Target, Barstar (barnase inhibitor) domain-containing protein from Flavobacteriia: MHELKPHSGWESRYRATEDPRCPFYLEQGAPEMGYHRMYDFVIHPEWDSVGCETLFVKQLFADYEQGYVVLELIGEWNDAIHNDVMEVKRRFADPLLVQGIDKFLLIADNLLNFHAGESDYYAEWAEETEGGWVVMLNARDHVLQDLADARLTRYLWAGERYRFGGWRAQDPLALCQGVDQMIQRQLGF
Starting design, an antibody Fv with residues numbered sequentially along each chain (VH, then VL): VH: EVKLVESGGGLVQPGGSLRLACATSGFKNSNGRMSWVRQPPGKALEWLGFIGTKSQGNTTEYSASVKGRFTISRDNSQSSLYLQMNTLRAEDSATYYCARYQHYDTFLTVYWGQGTLVTVSA VL: DIVMTQSPSSLAVSAGEKVTMNCKSSQSLFDEDEGINFVAWYQQKPGQSPKLLIYWASNRASGVPDRFTGSGSGTDFALTISSVQAEDLAVYYCKQHYSGTTFGGGTKLEIK

All structures and binding outcomes below are computed from predicted interfaces; none has been measured. "The template" is the best design so far, at first the starting design.

### Variant 1

The substitutions are VH T53L + VL I36P + VL F38L. In the template, VH T53 (CDR-H2) rests on the target's G131. In CDR-L1, VL I36 lies against the target's R161 and Q186, and VL F38 covers R185.

Versus the template, this variant is predicted to bind far worse. The model gives no trustworthy pose, so the new contacts cannot be read. One plausible reason is that proline at VL 36 distorts the CDR-L1 loop, but the three substitutions are not separated. The template is unchanged.

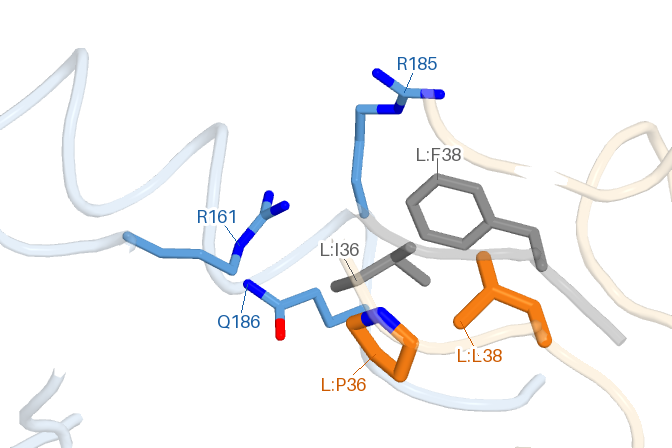
Close-up of VL I36P and VL F38L near the target's R161, R185 and Q186, with the old side chains in gray, the new ones in orange and the target's residues in blue. The close-ups each come from a single predicted structure, whose polar contacts are dashed; the discussion ignores those that don't recur across predictions.

### Variant 2

VH L108K + VL F38L pairs a change in CDR-H3 with one in CDR-L1. VH L108 sits against the target's L187, and VL F38 again covers R185.

With these substitutions, predicted binding comes out far weaker than for the template, which stays in place. Here too the modelled placement is too uncertain to interpret. Lysine probably suits the 108 position poorly, since it brings a charge to a nonpolar contact with L187, though the share due to VL F38L is unknown.

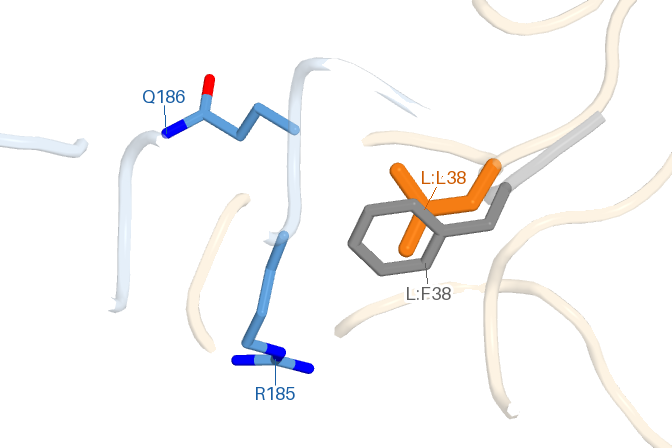
Close-up of VL F38L beside the target's R185 and Q186.

### Variant 3

VH L108Q + VL E34R returns to the L187 contact and also alters CDR-L1. VL E34 is a busy residue: its backbone hydrogen-bonds to the target's R161, while its side chain touches M182, forms a salt bridge with R185 and hydrogen-bonds to Q186.

After VH L108Q + VL E34R, the binder is expected to hold on to the target far more loosely than the template does. No reliable pose emerges. A likely contributor is charge: arginine at VL 34 replaces an attraction to R185 with a repulsion. The template is kept.

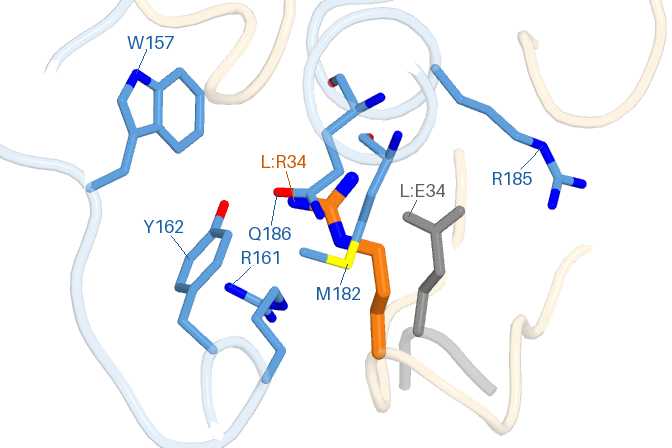
Close-up of VL E34R, with the variant laid onto the template's pose, near the target's W157, R161, Y162, M182, R185 and Q186.

### Variant 4

VH F27R + VH Q102G changes CDR-H1 and CDR-H3. VH F27 makes only marginal contact with the target's E130, whereas VH Q102 rests on that same residue.

Assessed computationally, the binder is predicted to perform like the template, and neither substitution is carried forward. VH R27 remains marginal, near E128 and E130, and VH G102 has no lasting contact. VH N29 also loses its contacts with E130, while VH T53 gains a hydrogen bond to the target's D180 and VH S55 settles on Q66. These gains in CDR-H2 may offset the losses around E130.

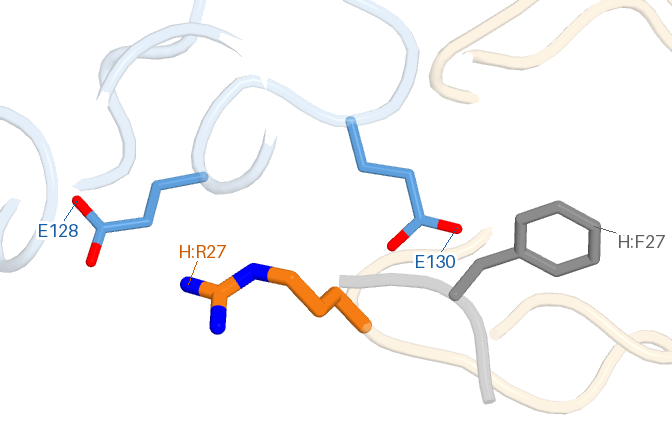
Close-up of VH F27R near the target's E128 and E130, with the template laid onto the variant's pose.

### Variant 5

Consider VH K28R + VH N31T + VH Y104H. In CDR-H1, VH K28 lies along the target's E127 and E128, and VH N31 hydrogen-bonds to D102. In CDR-H3, VH Y104 covers A126, E127 and E130.

Relative to the template, the modelled affinity of this binder for the target is neither raised nor lowered, and the template stands. VH R28 now forms a salt bridge with D102. VH T31 hydrogen-bonds through its side chain to the backbone of E130 and through its own backbone to Q184. VH H104 has no stable contact. The new polar contacts in CDR-H1 plausibly compensate for the lost tyrosine contacts.

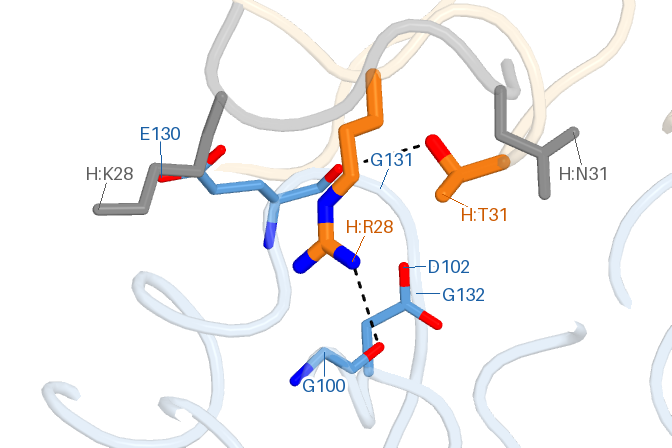
Close-up of VH K28R and VH N31T near the target's G100, D102, E130, G131 and G132, with the template laid onto the variant's pose.

### Variant 6

VH N31T + VH H103M + VL F38A touches three loops. VH N31 hydrogen-bonds to the target's D102, VH H103 (CDR-H3) lies against W157, and VL F38 covers R185.

Versus the template, the variant is predicted to bind worse, so the template does not change. The pose is too uncertain for a comparison of contacts. Alanine at VL 38 is probably too small to cover R185 as phenylalanine does, but the effect of VH H103M cannot be told apart from it.

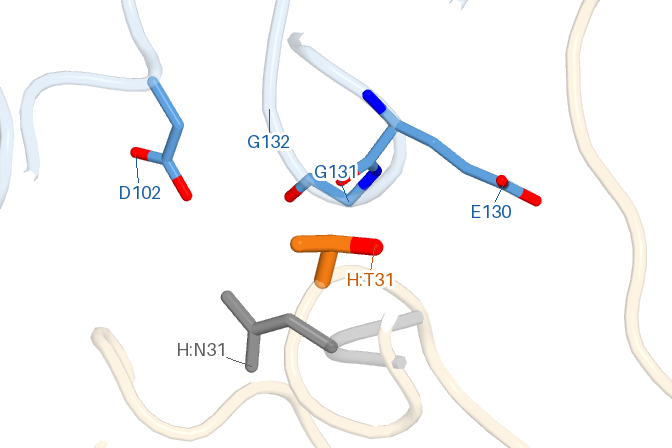
Close-up of VH N31T, with the variant laid onto the template's pose, near the target's D102, E130, G131 and G132.

### Variant 7

The substitutions are VH Y101R + VL I36Q + VL F38Q. VH Y101 (CDR-H3) lies on the target's L187 and G188, and its side chain hydrogen-bonds to the backbone of L187. VL I36 contacts R161 and Q186, and VL F38 contacts R185.

With all three in place, predicted binding comes out far weaker than for the template, which is retained. The model offers no dependable arrangement. All three replacements are polar or charged where the template has largely nonpolar side chains, which may explain the loss, though not which position matters most.

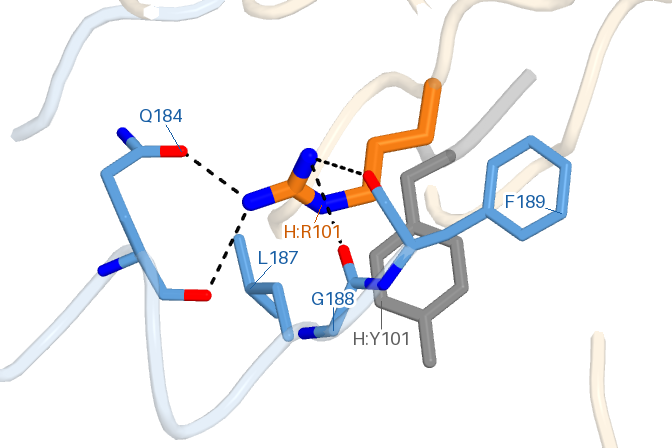
Close-up of VH Y101R near the target's Q184, L187, G188 and F189.

### Variant 8

VL W56T + VL Y98Q alters CDR-L2 and CDR-L3. VL W56 lies against the target's W157 and Q186, and its side chain hydrogen-bonds to the backbone of Q186. VL Y98 reaches R185 through a backbone hydrogen bond.

After VL W56T + VL Y98Q, the binder is expected to hold on to the target far more loosely than the template does, and the template remains. The variant's contacts cannot be assigned with confidence. Threonine is much smaller than tryptophan and has no aromatic ring, so it probably cannot replace the broad contact with W157.

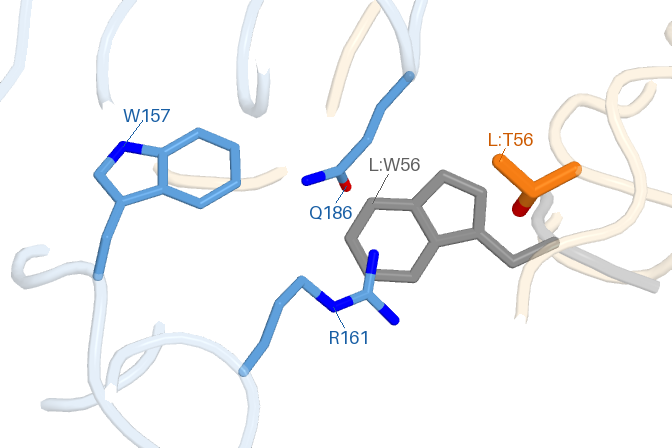
Close-up of VL W56T near the target's W157, R161 and Q186.

### Variant 9

VH H103N + VL E34L revisits two positions. VH H103 rests on the target's W157. VL E34 has its backbone hydrogen bond to R161, its contact with M182, its salt bridge with R185 and its hydrogen bond to Q186.

Assessed computationally, the binder is predicted to outperform the template. Both substitutions are carried forward. VH N103 touches L187 as well as W157. VL L34 keeps the backbone hydrogen bond and rests on M182 and R185, but gives up the salt bridge. The nonpolar leucine may suit M182 better than a charged side chain does, though the two substitutions are not separated.

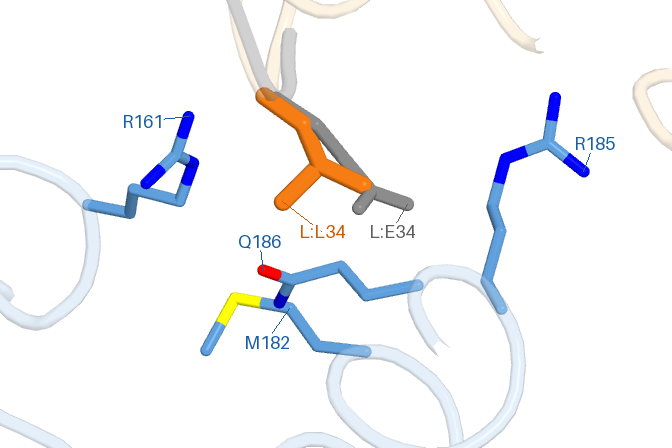
Close-up of VL E34L near the target's R161, M182, R185 and Q186.

### Variant 10

Consider VH K28H + VH G32P + VL F38K. In the updated template, VH K28 lies against the target's E127, VH G32 only grazes G131, and VL F38 covers R185 and Q186.

Relative to the template, the modelled affinity of this binder for the target is greatly lowered, and none of the three is kept. VH H28 shifts to E128, and VH P32 still only grazes G131. VL K38 places a positive charge close to R185, and the neighboring VL Y98 loses its backbone hydrogen bond to that residue. Repulsion between like charges is a likely cause.

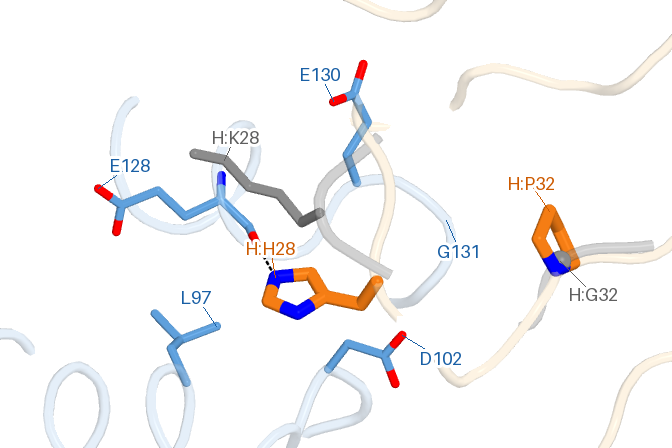
Close-up of VH K28H and VH G32P near the target's L97, D102, E128, E130 and G131, with the template laid onto the variant's pose.

### Variant 11

VH T106P + VH L108I + VL F38L combines two CDR-H3 changes with one in CDR-L1. VH T106 and VH L108 have only slight contact with the target, at R154 and Q186 respectively, while VL F38 covers R185 and Q186.

Versus the template, the variant is predicted to bind better, and all three substitutions enter the template. VH P106 now rests on R154, VH I108 has no stable contact, and VL L38 still covers R185. The firmer proline contact may help, but the combination does not prove it.

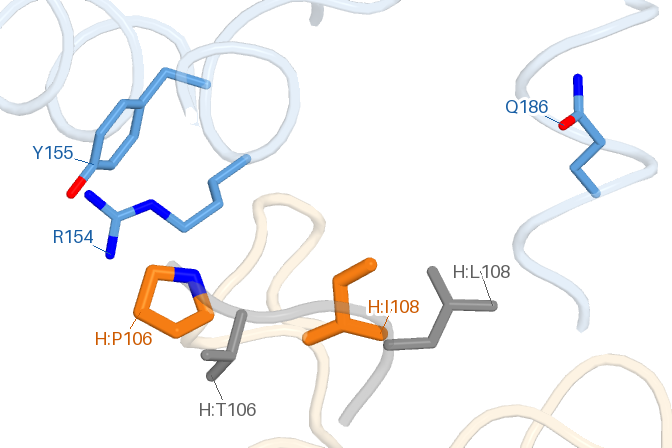
Close-up of VH T106P and VH L108I near the target's R154, Y155 and Q186.

### Variant 12

VH Y101V + VH D105G stays within CDR-H3. VH Y101 lies on the target's L187 and F189, with a side-chain hydrogen bond to the backbone of L187. VH D105 rests on R154 and shares a backbone-to-backbone hydrogen bond with it.

With this pair, predicted binding comes out stronger than for the template, and both substitutions are adopted. VH V101 keeps the nonpolar contacts with L187 and F189 without the hydrogen bond, and VH G105 touches its surroundings only lightly. VH Y104 gains a hydrogen bond to the backbone of A123 and a contact with Y155, yet several CDR-H2 contacts disappear. The contacts alone do not explain the gain.

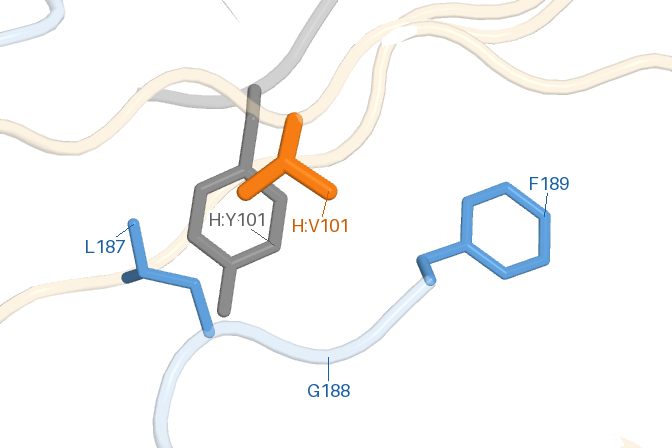
Close-up of VH Y101V near the target's L187, G188 and F189.

### Variant 13

VH N31D + VH I108L makes two modest changes. VH N31 now only skims the target's D102, K103 and G131, and VH I108 rests on L187.

After VH N31D + VH I108L, the binder is expected to hold on to the target about as tightly as the template does, so the template is unaltered. VH D31 has no lasting contact, while VH L108 sits on L187 just as isoleucine did. The similar size and polarity of leucine and isoleucine fit this result.

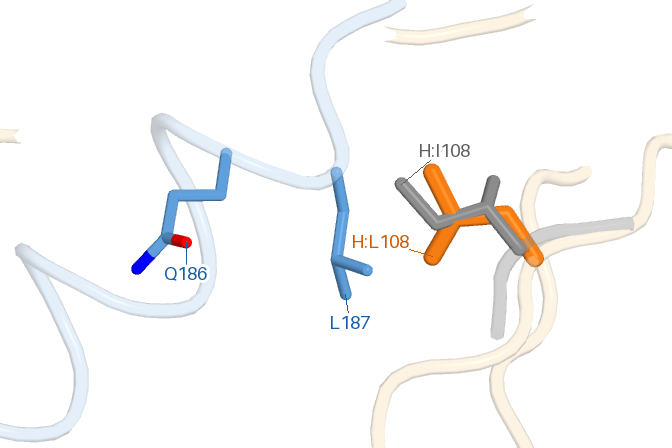
Close-up of VH I108L near the target's Q186 and L187.

### Variant 14

The substitutions are VH S35G + VH T53V + VH S55R. VH S35 (CDR-H1) touches the target's F189 and hydrogen-bonds to its backbone. In CDR-H2, VH T53 and VH S55 make only slight contact with the target.

Assessed computationally, the binder is predicted to perform like the template, which is kept. VH G35 loses the hydrogen bond, and VH V53 has no steady partner. VH R55 forms a salt bridge with D102 and hydrogen-bonds to the backbones of Q66 and G100, but lies close to the positively charged K103. Attraction and repulsion around this arginine may partly cancel.

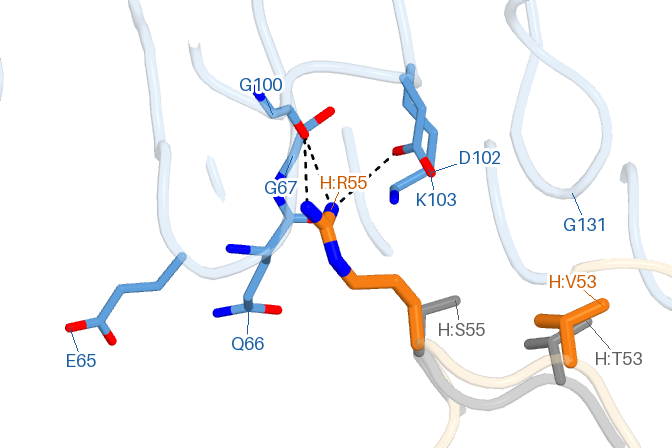
Close-up of VH S55R and VH T53V near the target's E65, Q66, G67, G100, D102, K103 and G131, with the template laid onto the variant's pose.

### Variant 15

Consider VH N29S + VH Y104I + VH F107V. The side chain of VH N29 (CDR-H1) hydrogen-bonds to the backbone of the target's E130. VH Y104 hydrogen-bonds to the backbone of A123 and lies against A126, E127 and Y155. VH F107 just reaches R154.

Relative to the template, the modelled affinity of this binder for the target is raised, and all three substitutions are carried forward. VH S29 reaches E130 through its own backbone instead. VH I104 covers A126, E127 and E130, and VH V107 remains marginal. VH N103 gains a backbone-to-backbone hydrogen bond with G131. Isoleucine's nonpolar side chain may suit A126, but no single substitution can be credited.

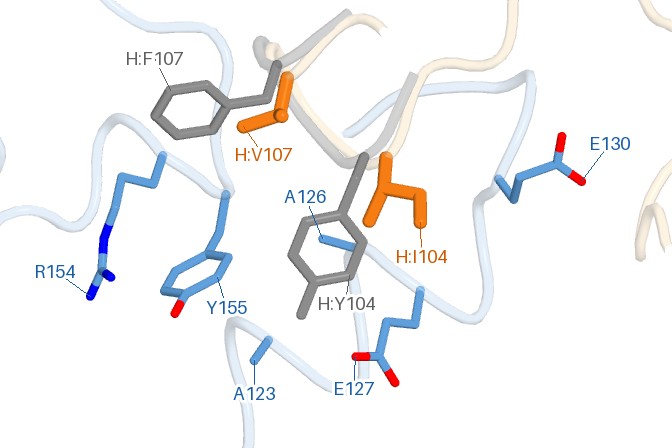
Close-up of VH Y104I and VH F107V near the target's A123, A126, E127, E130, R154 and Y155.

### Variant 16

VH N103L + VL H97N + VL Y98W spans both third CDRs. VH N103 shares that backbone hydrogen bond with the target's G131, touches L187, and hydrogen-bonds through its side chain to the backbone of G132. VL H97 rests on G188 and hydrogen-bonds to the backbone of R185. VL Y98 bonds to R185 through its own backbone.

Versus the template, the variant is predicted to bind equally well, and the template stays as it was. VL N97 and VL W98 reproduce the old contacts. VH L103 keeps the backbone bond and adds W157, but loses the bond to G132. A nonpolar contact may thus have replaced a polar one at little net cost.

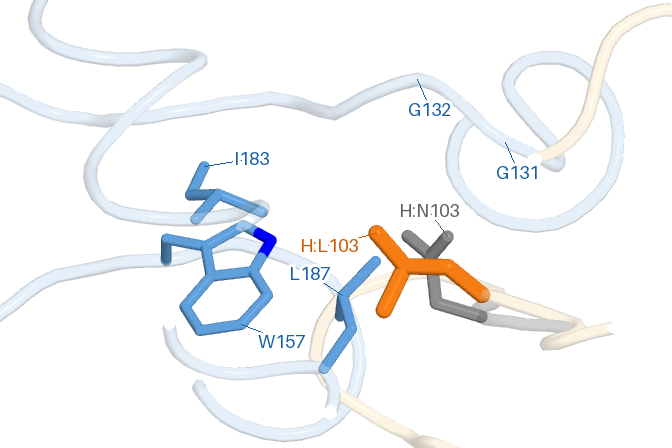
Close-up of VH N103L near the target's G131, G132, W157, I183 and L187.

### Variant 17

VH V101K + VH P106D returns to CDR-H3. VH V101 rests on the target's F189, and VH P106 lies against R154, Y155, L156 and W157.

With these two, predicted binding comes out weaker than for the template, so neither is kept. VH K101 hydrogen-bonds to the backbone of L187 but leaves F189. VH D106 bonds to the backbone of R154 and touches only R154 and W157. The lost nonpolar contact probably outweighs the new polar bonds.

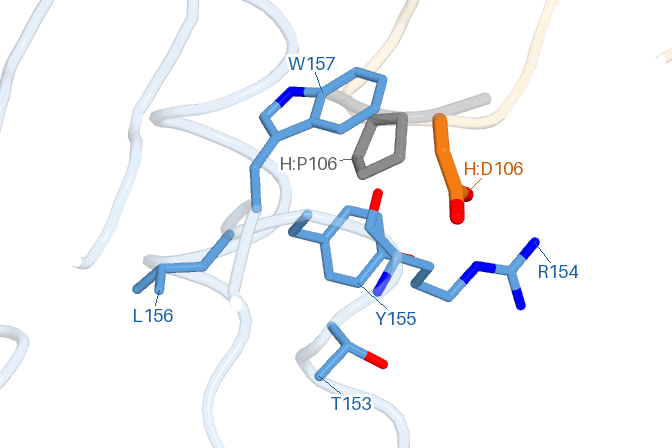
Close-up of VH P106D near the target's T153, R154, Y155, L156 and W157.

### Final design

The best design is variant 15. It carries VH N29S, Y101V, H103N, Y104I, D105G, T106P, F107V and L108I, with VL E34L and F38L, and is predicted to bind far better than the starting design.

Final design (VH, then VL): VH: EVKLVESGGGLVQPGGSLRLACATSGFKSSNGRMSWVRQPPGKALEWLGFIGTKSQGNTTEYSASVKGRFTISRDNSQSSLYLQMNTLRAEDSATYYCARVQNIGPVITVYWGQGTLVTVSA VL: DIVMTQSPSSLAVSAGEKVTMNCKSSQSLFDEDLGINLVAWYQQKPGQSPKLLIYWASNRASGVPDRFTGSGSGTDFALTISSVQAEDLAVYYCKQHYSGTTFGGGTKLEIK

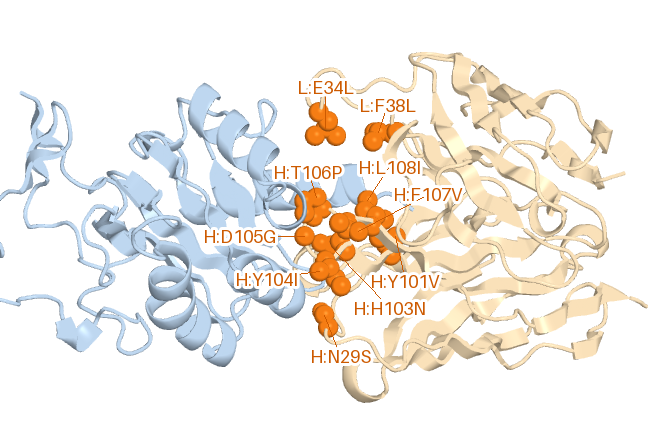
The whole final complex, with the target in pale blue, the binder in pale orange and the side chains that differ from the start shown as orange spheres.

### What this target favors

The predictions favor a mostly nonpolar CDR-H3. Valine at VH 101 suits F189, while arginine and lysine there appear only in weaker variants. Proline at VH 106 covers the stretch from R154 to W157 more fully than aspartate. At VH 108, leucine and isoleucine seem interchangeable against L187, whereas lysine and glutamine occur only in much weaker combinations. VH 103 accepts asparagine or leucine, and isoleucine works at VH 104.

On the light chain, the predictions favor leucine at VL 34, beside M182 and R185, and leucine or phenylalanine at VL 38. Leucine at VL 38 also appears in two much weaker variants, so it does not secure binding by itself. Isoleucine at VL 36 and tryptophan at VL 56 look worth keeping, though their replacements were tried only in combinations. Added positive charge near R185 is best avoided, as VL E34R and VL F38K suggest.

CDR-H1 and CDR-H2 appear more tolerant: several polar, charged or smaller replacements there leave predicted binding unchanged. The salt bridges from VH R100 to E130 and from VL D31 to R185 persist in the final model, but neither residue was varied, so their importance remains untested.